# A nanobody against a bacterial DUF6966 protein

The starting design is a nanobody that lays its CDR2, CDR3 and part of its framework across a largely helical surface of a bacterial DUF6966 domain-containing protein.

Target sequence: MTEINEIERVLDKLITLLNEDNQKNWAEWFLKAKNLLREDIESSISKILGAYGGMGSFNDTYLTKITRKNENFSSLRTQLWELAMEVKTEFRKNKKASNTM

Starting nanobody: EVQLVESGGGLVQAGGSLRLSCAASGFIVNGYNMDWYRQAPGKQRVVVASIQRDGIALYSNSVKGRFTISRDNAKNTVYLQMNSLKPEDTAVYYCAADLDEASLSGVDYWGQGTQVTVSS

Predicted structure:
């Protein structure tokens, strides 16, 4: 699935930036989501989307050490959200079809 | 009974502005994430903006800086202010209520959509 491959690529880039910036908690969060991506897509996407929203969420996160990379980081953060929302919408559409009485 | 009714679509010249409204009934909009999606001809429906229950707004890269999502809790209504419109923004725009923002097992409610057409 093209979206899954792109999610994996974006996750790899984000994890690299987060580790370089020494943001280990978020890097670990997304590594766990990546490890689920091809084995349990529902859990992977739920973990990704669970990072967005709320105070102190990933949406509020920016790089504090390698600050010159924040434009790229912000774009990748948004791209991950877009892709995860797309997969969620398709998953819900397919689940409704299979759950017909 | 959950219902979402979009309005405010229309034909506009490139560079122009429109404000979409999504009037909700059957639930209170500030209790949930509320989203705007769009679907261009021949393309799949994609998210353009979300306002989270805590009031934080998220935007796709394609609309960031041009679109603003907001809500009016007294009117139980969500808005999408669209500025600097481009022909690429031409689509049917849908309002959606996301009752479980982190779960793929949750239920989406959708409006019927409102057409936005941006001419050169």
């Amino acid at each position: 699935m093209t979206e899954i491959n792109e999610i994996e690529r974006v996750l790899d880039k984000l994890i690299t930036l987060l580790n370089e910036d020494n943001q280990k908690n978020w890097a670990e969060w997304f590594l766990k989501a990546k490890n689920l991506l091809r084995e349990d897509i529902e859990s992977s996407i739920s973990k990704i989307l669970g990072a967005y929203g709320g105070m102190g969420s990933f949406n509020d996160t920016y790089l504090t050490k390698i600050t010159r990379k924040n434009e790229n980081f912000s774009s990748l953060r948004t791209q991950l959200w877009e892709l995860a929302m797309e997969v969620k919408t398709e998953f819900r559409k397919n689940k409704k079809a299979s759950n017909t009485m | 009974e959950v219902q979402l009714v979009e309005s405010g679509g229309g034909l506009v010249q490139a560079g122009g502005s429109l404000r979409l409204s999504c009037a909700a009934s059957g639930f209170i909009v500030n209790g949930y994430n509320m989203d705007w999606y769009r679907q261009a001809p021949g393309k799949q429906r994609v998210v353009v903006a979300s306002i989270q229950r805590d009031g934080i707004a998220l935007y796709s890269n394609s609309v960031k800086g041009r679109f603003t999502i907001s809500r009016d809790n007294a009117k139980n209504t969500v808005y999408l202010q669209m500025n600097s419109l481009k022909p690429e923004d031409t689509a049917v725009y849908y309002c959606a209520a996301d009752l479980d923002e982190a779960s793929l097992s949750g239920v989406d409610y959708w409006g019927q959509g409102t057409q936005v057409t941006v001419s050169s």

Numbering is sequential along each chain rather than by an antibody scheme, and residues belong to the nanobody unless assigned to the target. All structures and mutational effects described here are inferred from computation, not measured.

V47, S50 and L58 gather around target W81, while CDR2 also reaches the loop containing target G53 and G54. In CDR3, L104 lies among target E42, I45, K88 and F91, and acidic side chains and backbone groups converge on target R92.

## Mutant 1: S50→M/A102→S/G106→W

S50 in CDR2 touches target W81, and the backbones of A102 and G106 in CDR3 hydrogen-bond to target S46 and R92, respectively. The mutant is strongly disfavored by the calculation. No reliable binding arrangement emerges, so contacts cannot explain the result, although the larger methionine and tryptophan may crowd the interface. The starting design remains the parent sequence, on which the next mutant is built.

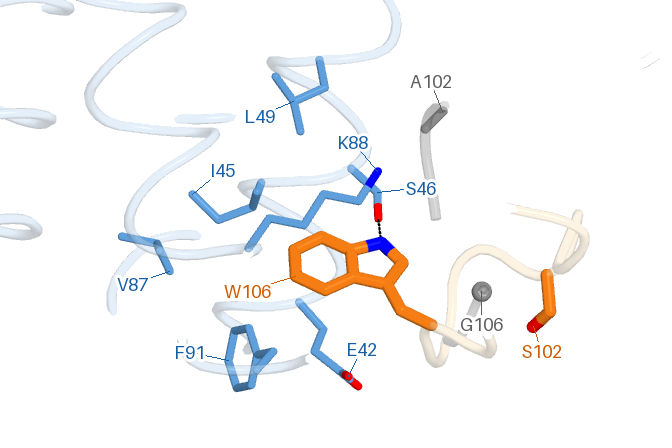
G106→W and A102→S near target S46, L49, K88 and F91, with old side chains gray, new ones orange and target residues blue. Each close-up shows one of several predicted models, with close polar atoms joined by dashes; a bond that most other predictions lack is treated as absent in the text.

## Mutant 2: G31→D

G31 lies in CDR1 and makes no persistent contact with the target. The mutation is predicted to be neutral and is not retained. I56 now touches target G53, but the aspartate itself finds no partner, which probably explains the indifference.

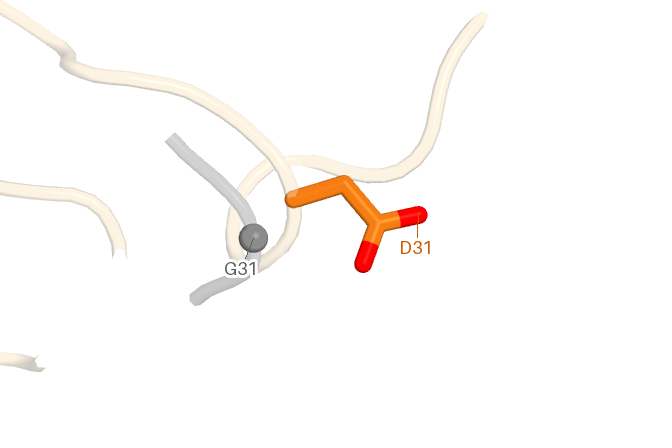
G31→D, with no target residue close enough to be drawn.

## Mutant 3: Q52→F/E101→M/S103→D

Q52 in CDR2 rests against target G53. In CDR3, E101 grazes target L49 and K88, and the S103 backbone bonds to target R92. This mutant is predicted to bind more tightly and becomes the parent sequence.

F52 covers target Y52 as well as G53, and M101 settles against target L49, Y52 and M85. D103 keeps the backbone bond, L104 gains target S46, and D54 loses its bond to target G54. A flexible nonpolar methionine plausibly suits its hydrophobic patch better than a charged glutamate, but this mutant cannot apportion credit among its mutations.

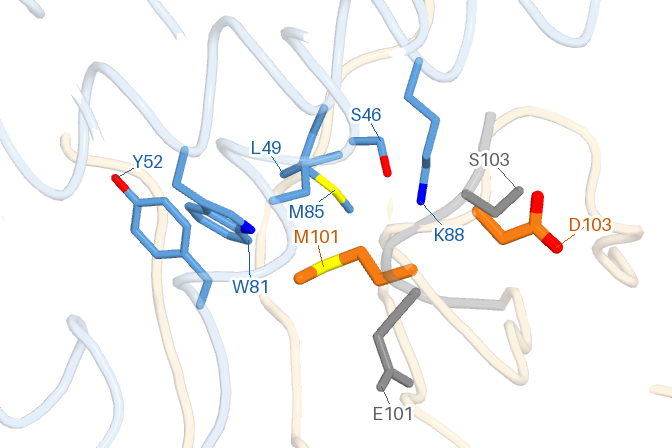
E101→M and S103→D with target L49, Y52, M85 and K88.

## Mutant 4: D108→R

D108 in CDR3 forms salt bridges with target R92 and K96. Reversing its charge is predicted to be deleterious. R108 hydrogen-bonds to target T89 and, backbone to backbone, to target K93 and K95, but it brings positive charge close to target K88 and R92. M101 also leaves its hydrophobic patch. Repulsion and lost packing appear to outweigh the new bonds.

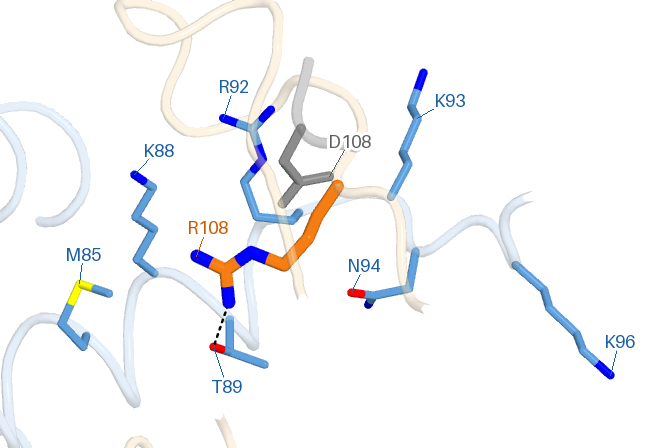
D108→R with target K88, T89, R92 and K96.

## Mutant 5: F52→L/L58→P/S105→M

In CDR2, F52 contacts target Y52 and G53, and L58 contacts target Y52, N59 and W81. S105 in CDR3 hydrogen-bonds to target E42 and K95. Binding is predicted to be much weaker.

L52 only skims the target loop, P58 retains just target W81, and M105 replaces hydrogen bonds with simple contact. Proline may also distort the strand, since it restricts the backbone and lacks an amide hydrogen, though no single cause is isolated.

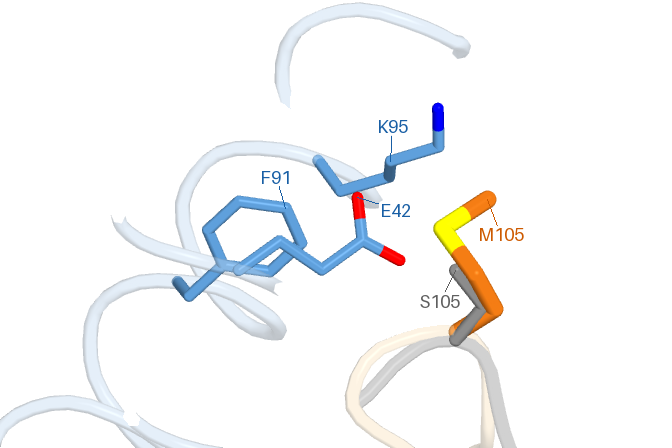
S105→M with target E42, F91 and K95.

## Mutant 6: M101→L/A102→F/L104→E

Within CDR3, M101 covers target L49, Y52 and M85, and A102 meets target S46 and L49. L104 sits among target E42, I45, S46, K88 and F91. The calculation strongly disfavors the combination.

None of the new residues holds a lasting contact, and D103 loses its backbone bond to target R92. Burying a carboxylate in the leucine's partly nonpolar site is probably costly, and phenylalanine may not fit where alanine does.

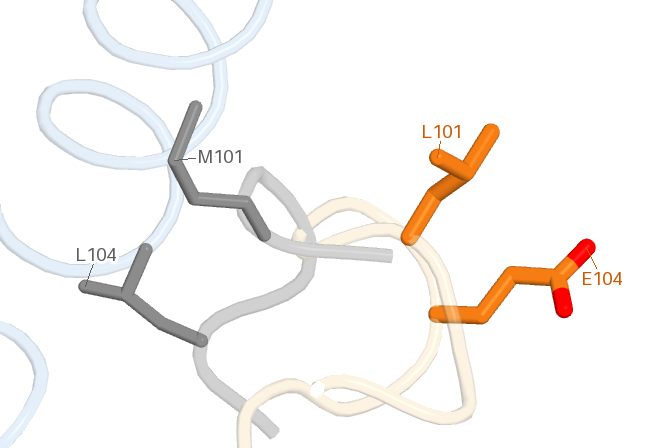
L104→E and M101→L, with the old nanobody laid onto the new pose and no target residue close enough to be drawn.

## Mutant 7: G106→A

G106 in CDR3 bonds to target R92 through its backbone. Adding a methyl group is predicted to be beneficial, and the mutation enters the parent sequence. A106 keeps the bond, and the D100 backbone now engages the same arginine. Because alanine allows fewer conformations than glycine, it may steady the loop in a shape that fits target R92.

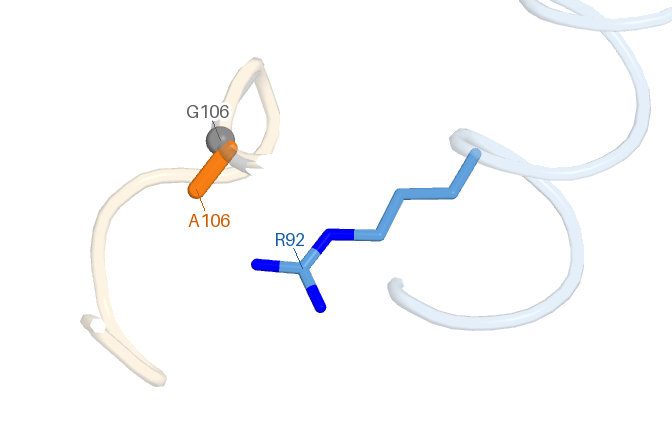
G106→A with target R92.

## Mutant 8: D98→L/M101→L/A102→F

D98 in CDR3 forms salt bridges with target K88 and R92. M101 occupies its hydrophobic patch, beside A102 at target S46 and L49. The mutant is predicted to bind much more weakly.

L98 touches target K88 but cannot pair with its charge, a role D108 takes up. L101 and F102 make only glancing contacts, and L104 loses target I45. Lost charge pairing and a poorly seated loop are both plausible causes.

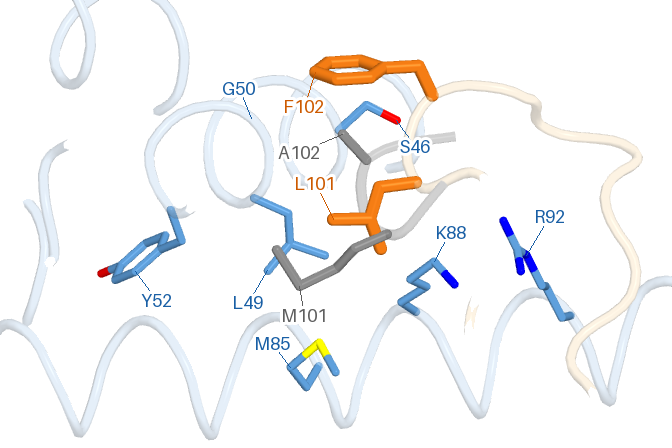
M101→L and A102→F with target S46, L49, G50, Y52 and M85.

## Mutant 9: D100→W

D100 in CDR3 offers a backbone hydrogen bond to target R92. Tryptophan here is disfavored by the calculation. It merely brushes the arginine, the backbone bond disappears, and S105 loses its bonds to target E42 and K95. The side chain may therefore influence loop shape even though the contact runs through the backbone.

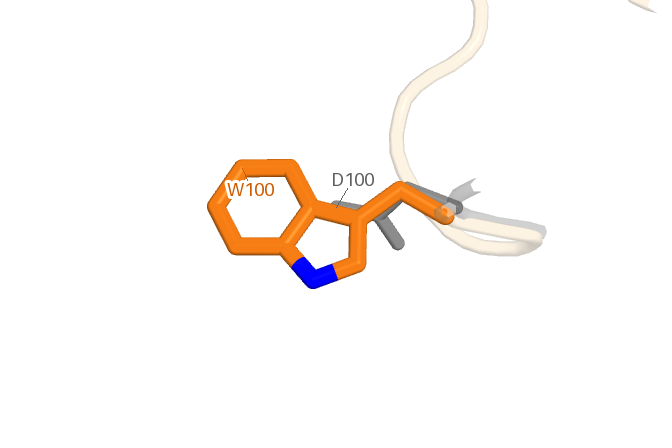
D100→W, with no target residue close enough to be drawn.

## Mutant 10: F52→Q/M101→I/D103→S

F52 lies against target Y52 and G53, M101 spans target L49, Y52 and M85, and the D103 backbone bonds to target R92. Restoring the starting residues at 52 and 103, with isoleucine at 101, is predicted to be deleterious.

Q52 scarcely reaches target G53. I101 keeps target L49 and M85 and adds a backbone bond to target K88, but neither residue meets target Y52. S103 preserves its backbone bond, while S105 loses its hydrogen bonds. Poorer coverage of the tyrosine and a shifted CDR3 may both contribute.

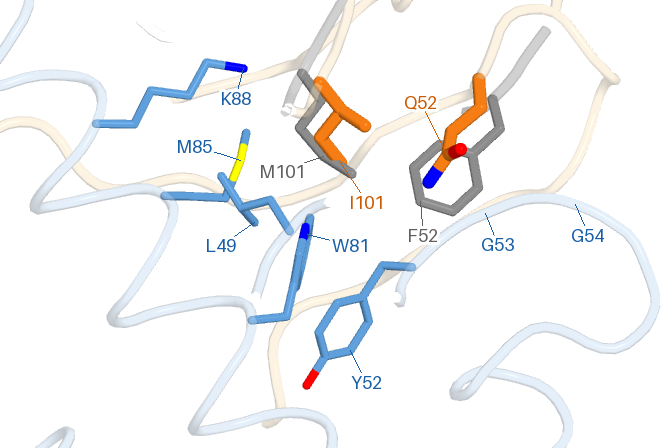
M101→I and F52→Q with target L49, Y52, G53 and M85.

## Mutant 11: D54→S

D54 in CDR2 hydrogen-bonds to the backbone of target M55. The predicted effect is neutral, and the parent sequence stands. Serine bonds to the backbone of target G53 instead, apparently an even exchange.

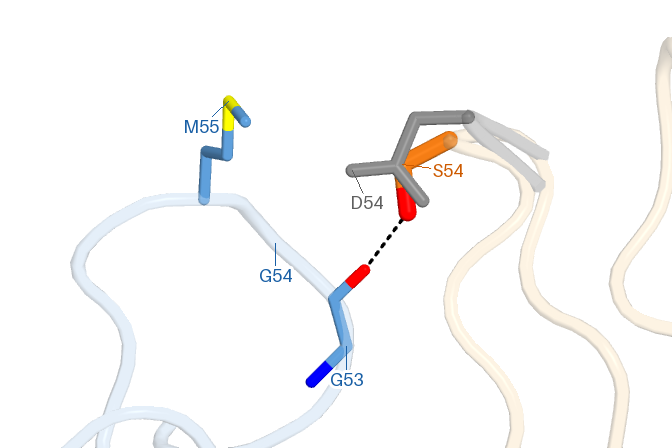
D54→S with target G53, G54 and M55.

## Mutant 12: D54→S/I56→D/D108→E

In CDR2, D54 bonds to target M55 and I56 touches target G54, while D108 in CDR3 pairs with target R92. The calculation neither favors nor disfavors this mutant, and it is not kept.

S54 has no regular partner, D56 approaches the like charge of target D60, and M101 loses target M85. E108 preserves the salt bridge, suggesting that charge matters more than length there. The contacts do not explain why the losses cost so little.

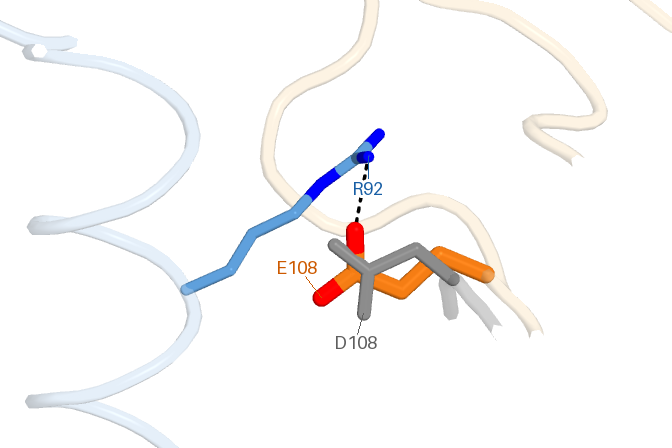
D108→E with target R92.

## Mutant 13: F52→K/D100→W/L104→H

F52 covers target Y52 and G53, the D100 backbone bonds to target R92, and L104 fills the site around target I45 and F91. Together the mutations are predicted to be strongly deleterious.

K52 bonds to the backbone of target Y52, but W100 is disengaged, H104 retains only target S46, and M101 loses its patch. D100→W is already disfavored alone, and placing polar residues at nonpolar contacts probably compounds the cost.

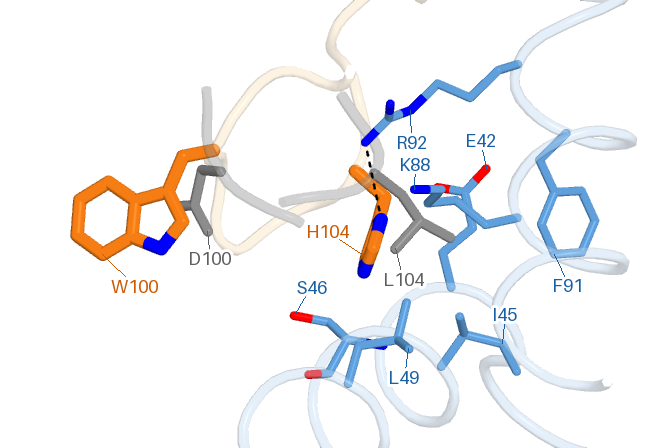
L104→H and D100→W with target I45, S46, F91 and R92.

## Mutant 14: G31→D

G31 in CDR1 also lacks a stable target contact in the current parent sequence. The mutation is again predicted to be neutral and is not carried forward. Aspartate remains unpartnered, consistent with a position outside the interface.

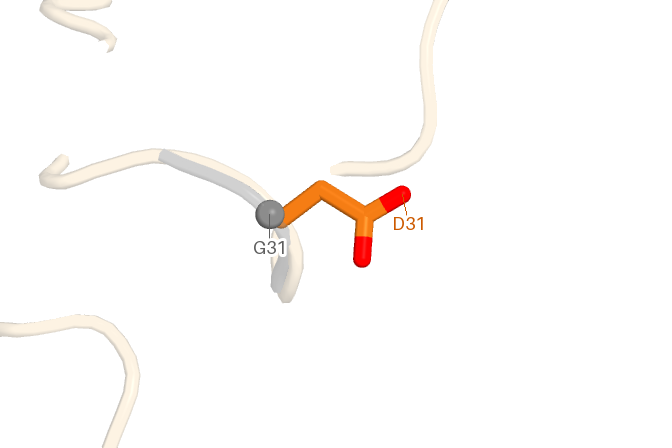
G31→D, with no target residue near enough to appear.

## Mutant 15: N30→S/I56→S/D103→S

N30 in CDR1 has no persistent contact, I56 touches target G54, and the D103 backbone bonds to target R92. The mutant is predicted to bind more weakly.

S30 stays free, and S56 only grazes target G54 and M55. S103 keeps its backbone bond, but S105 loses target E42 and K95. The same loss accompanies D103→S in mutant 10, so aspartate may help organize the loop, though neither mutant isolates it.

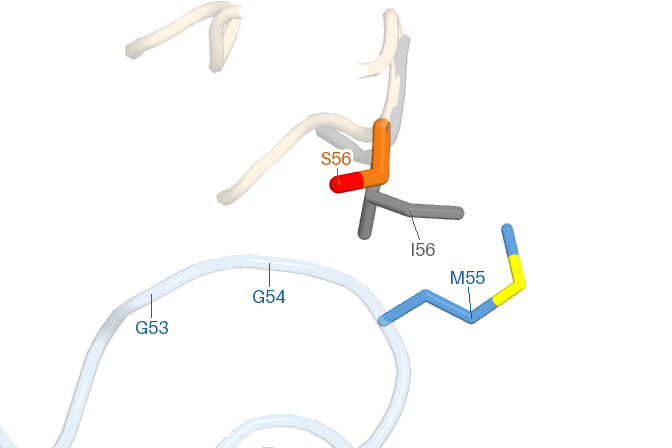
I56→S with target G53, G54 and M55.

## Mutant 16: F52→L

F52 in CDR2 rests on target Y52 and G53. Leucine is predicted to be neutral, leaving the parent sequence unchanged. It contacts only target G53, so the aromatic ring seems dispensable. This suggests that the large penalty in mutant 5 involves L58→P, S105→M or both.

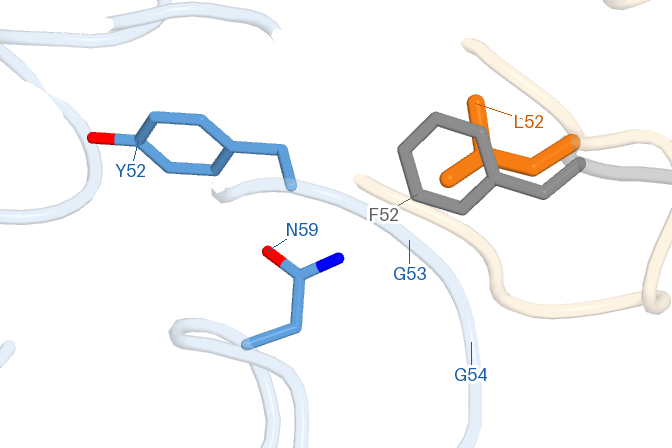
F52→L with target Y52, G53, G54 and N59.

## The final design and what the target favors

The best design is mutant 7, which carries Q52→F/E101→M/S103→D/G106→A. The calculation favors it strongly over the starting design, and its interface is predicted with confidence.

Final nanobody: EVQLVESGGGLVQAGGSLRLSCAASGFIVNGYNMDWYRQAPGKQRVVVASIFRDGIALYSNSVKGRFTISRDNAKNTVYLQMNSLKPEDTAVYYCAADLDMADLSAVDYWGQGTQVTVSS

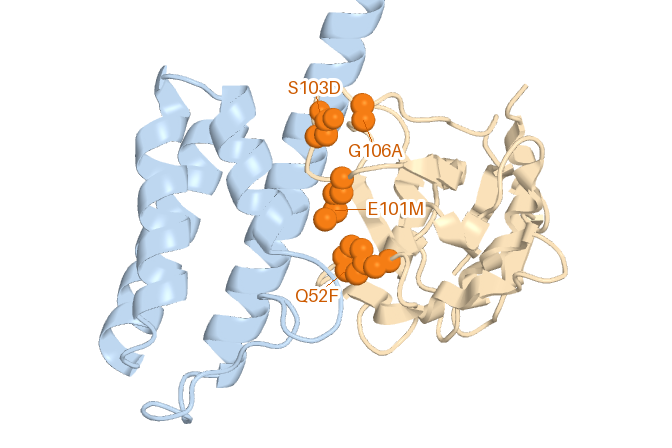
The whole final complex, with the target pale blue, the nanobody pale orange and side chains that differ from the start as orange spheres.

The predictions favor a CDR3 that combines charge pairing with close nonpolar fit. Acidic residues at 98 and 108 complement target K88 and R92. Methionine at 101 covers target L49, Y52 and M85, and leucine at 104 fits beside target I45 and F91. Alanine is preferred to glycine at 106, in a loop that presents its backbone to target R92. Aspartates at 100 and 103, alanine at 102 and a hydrogen-bonding serine at 105 accompany this arrangement, although much of the evidence comes from combined mutations.

Outside CDR3, the favored design keeps V47, S50 and L58 around target W81 and accepts phenylalanine or leucine at 52. Positions 31 and 54 tolerate the substitutions tried, while the framework contacts remain untested. The predictions argue against positive charge at 108 and tryptophan at 100. With less certainty about each individual mutation, they also disfavor removing the charge at 98, bulky rings at 102 or 106, polar residues at 104 and proline at 58.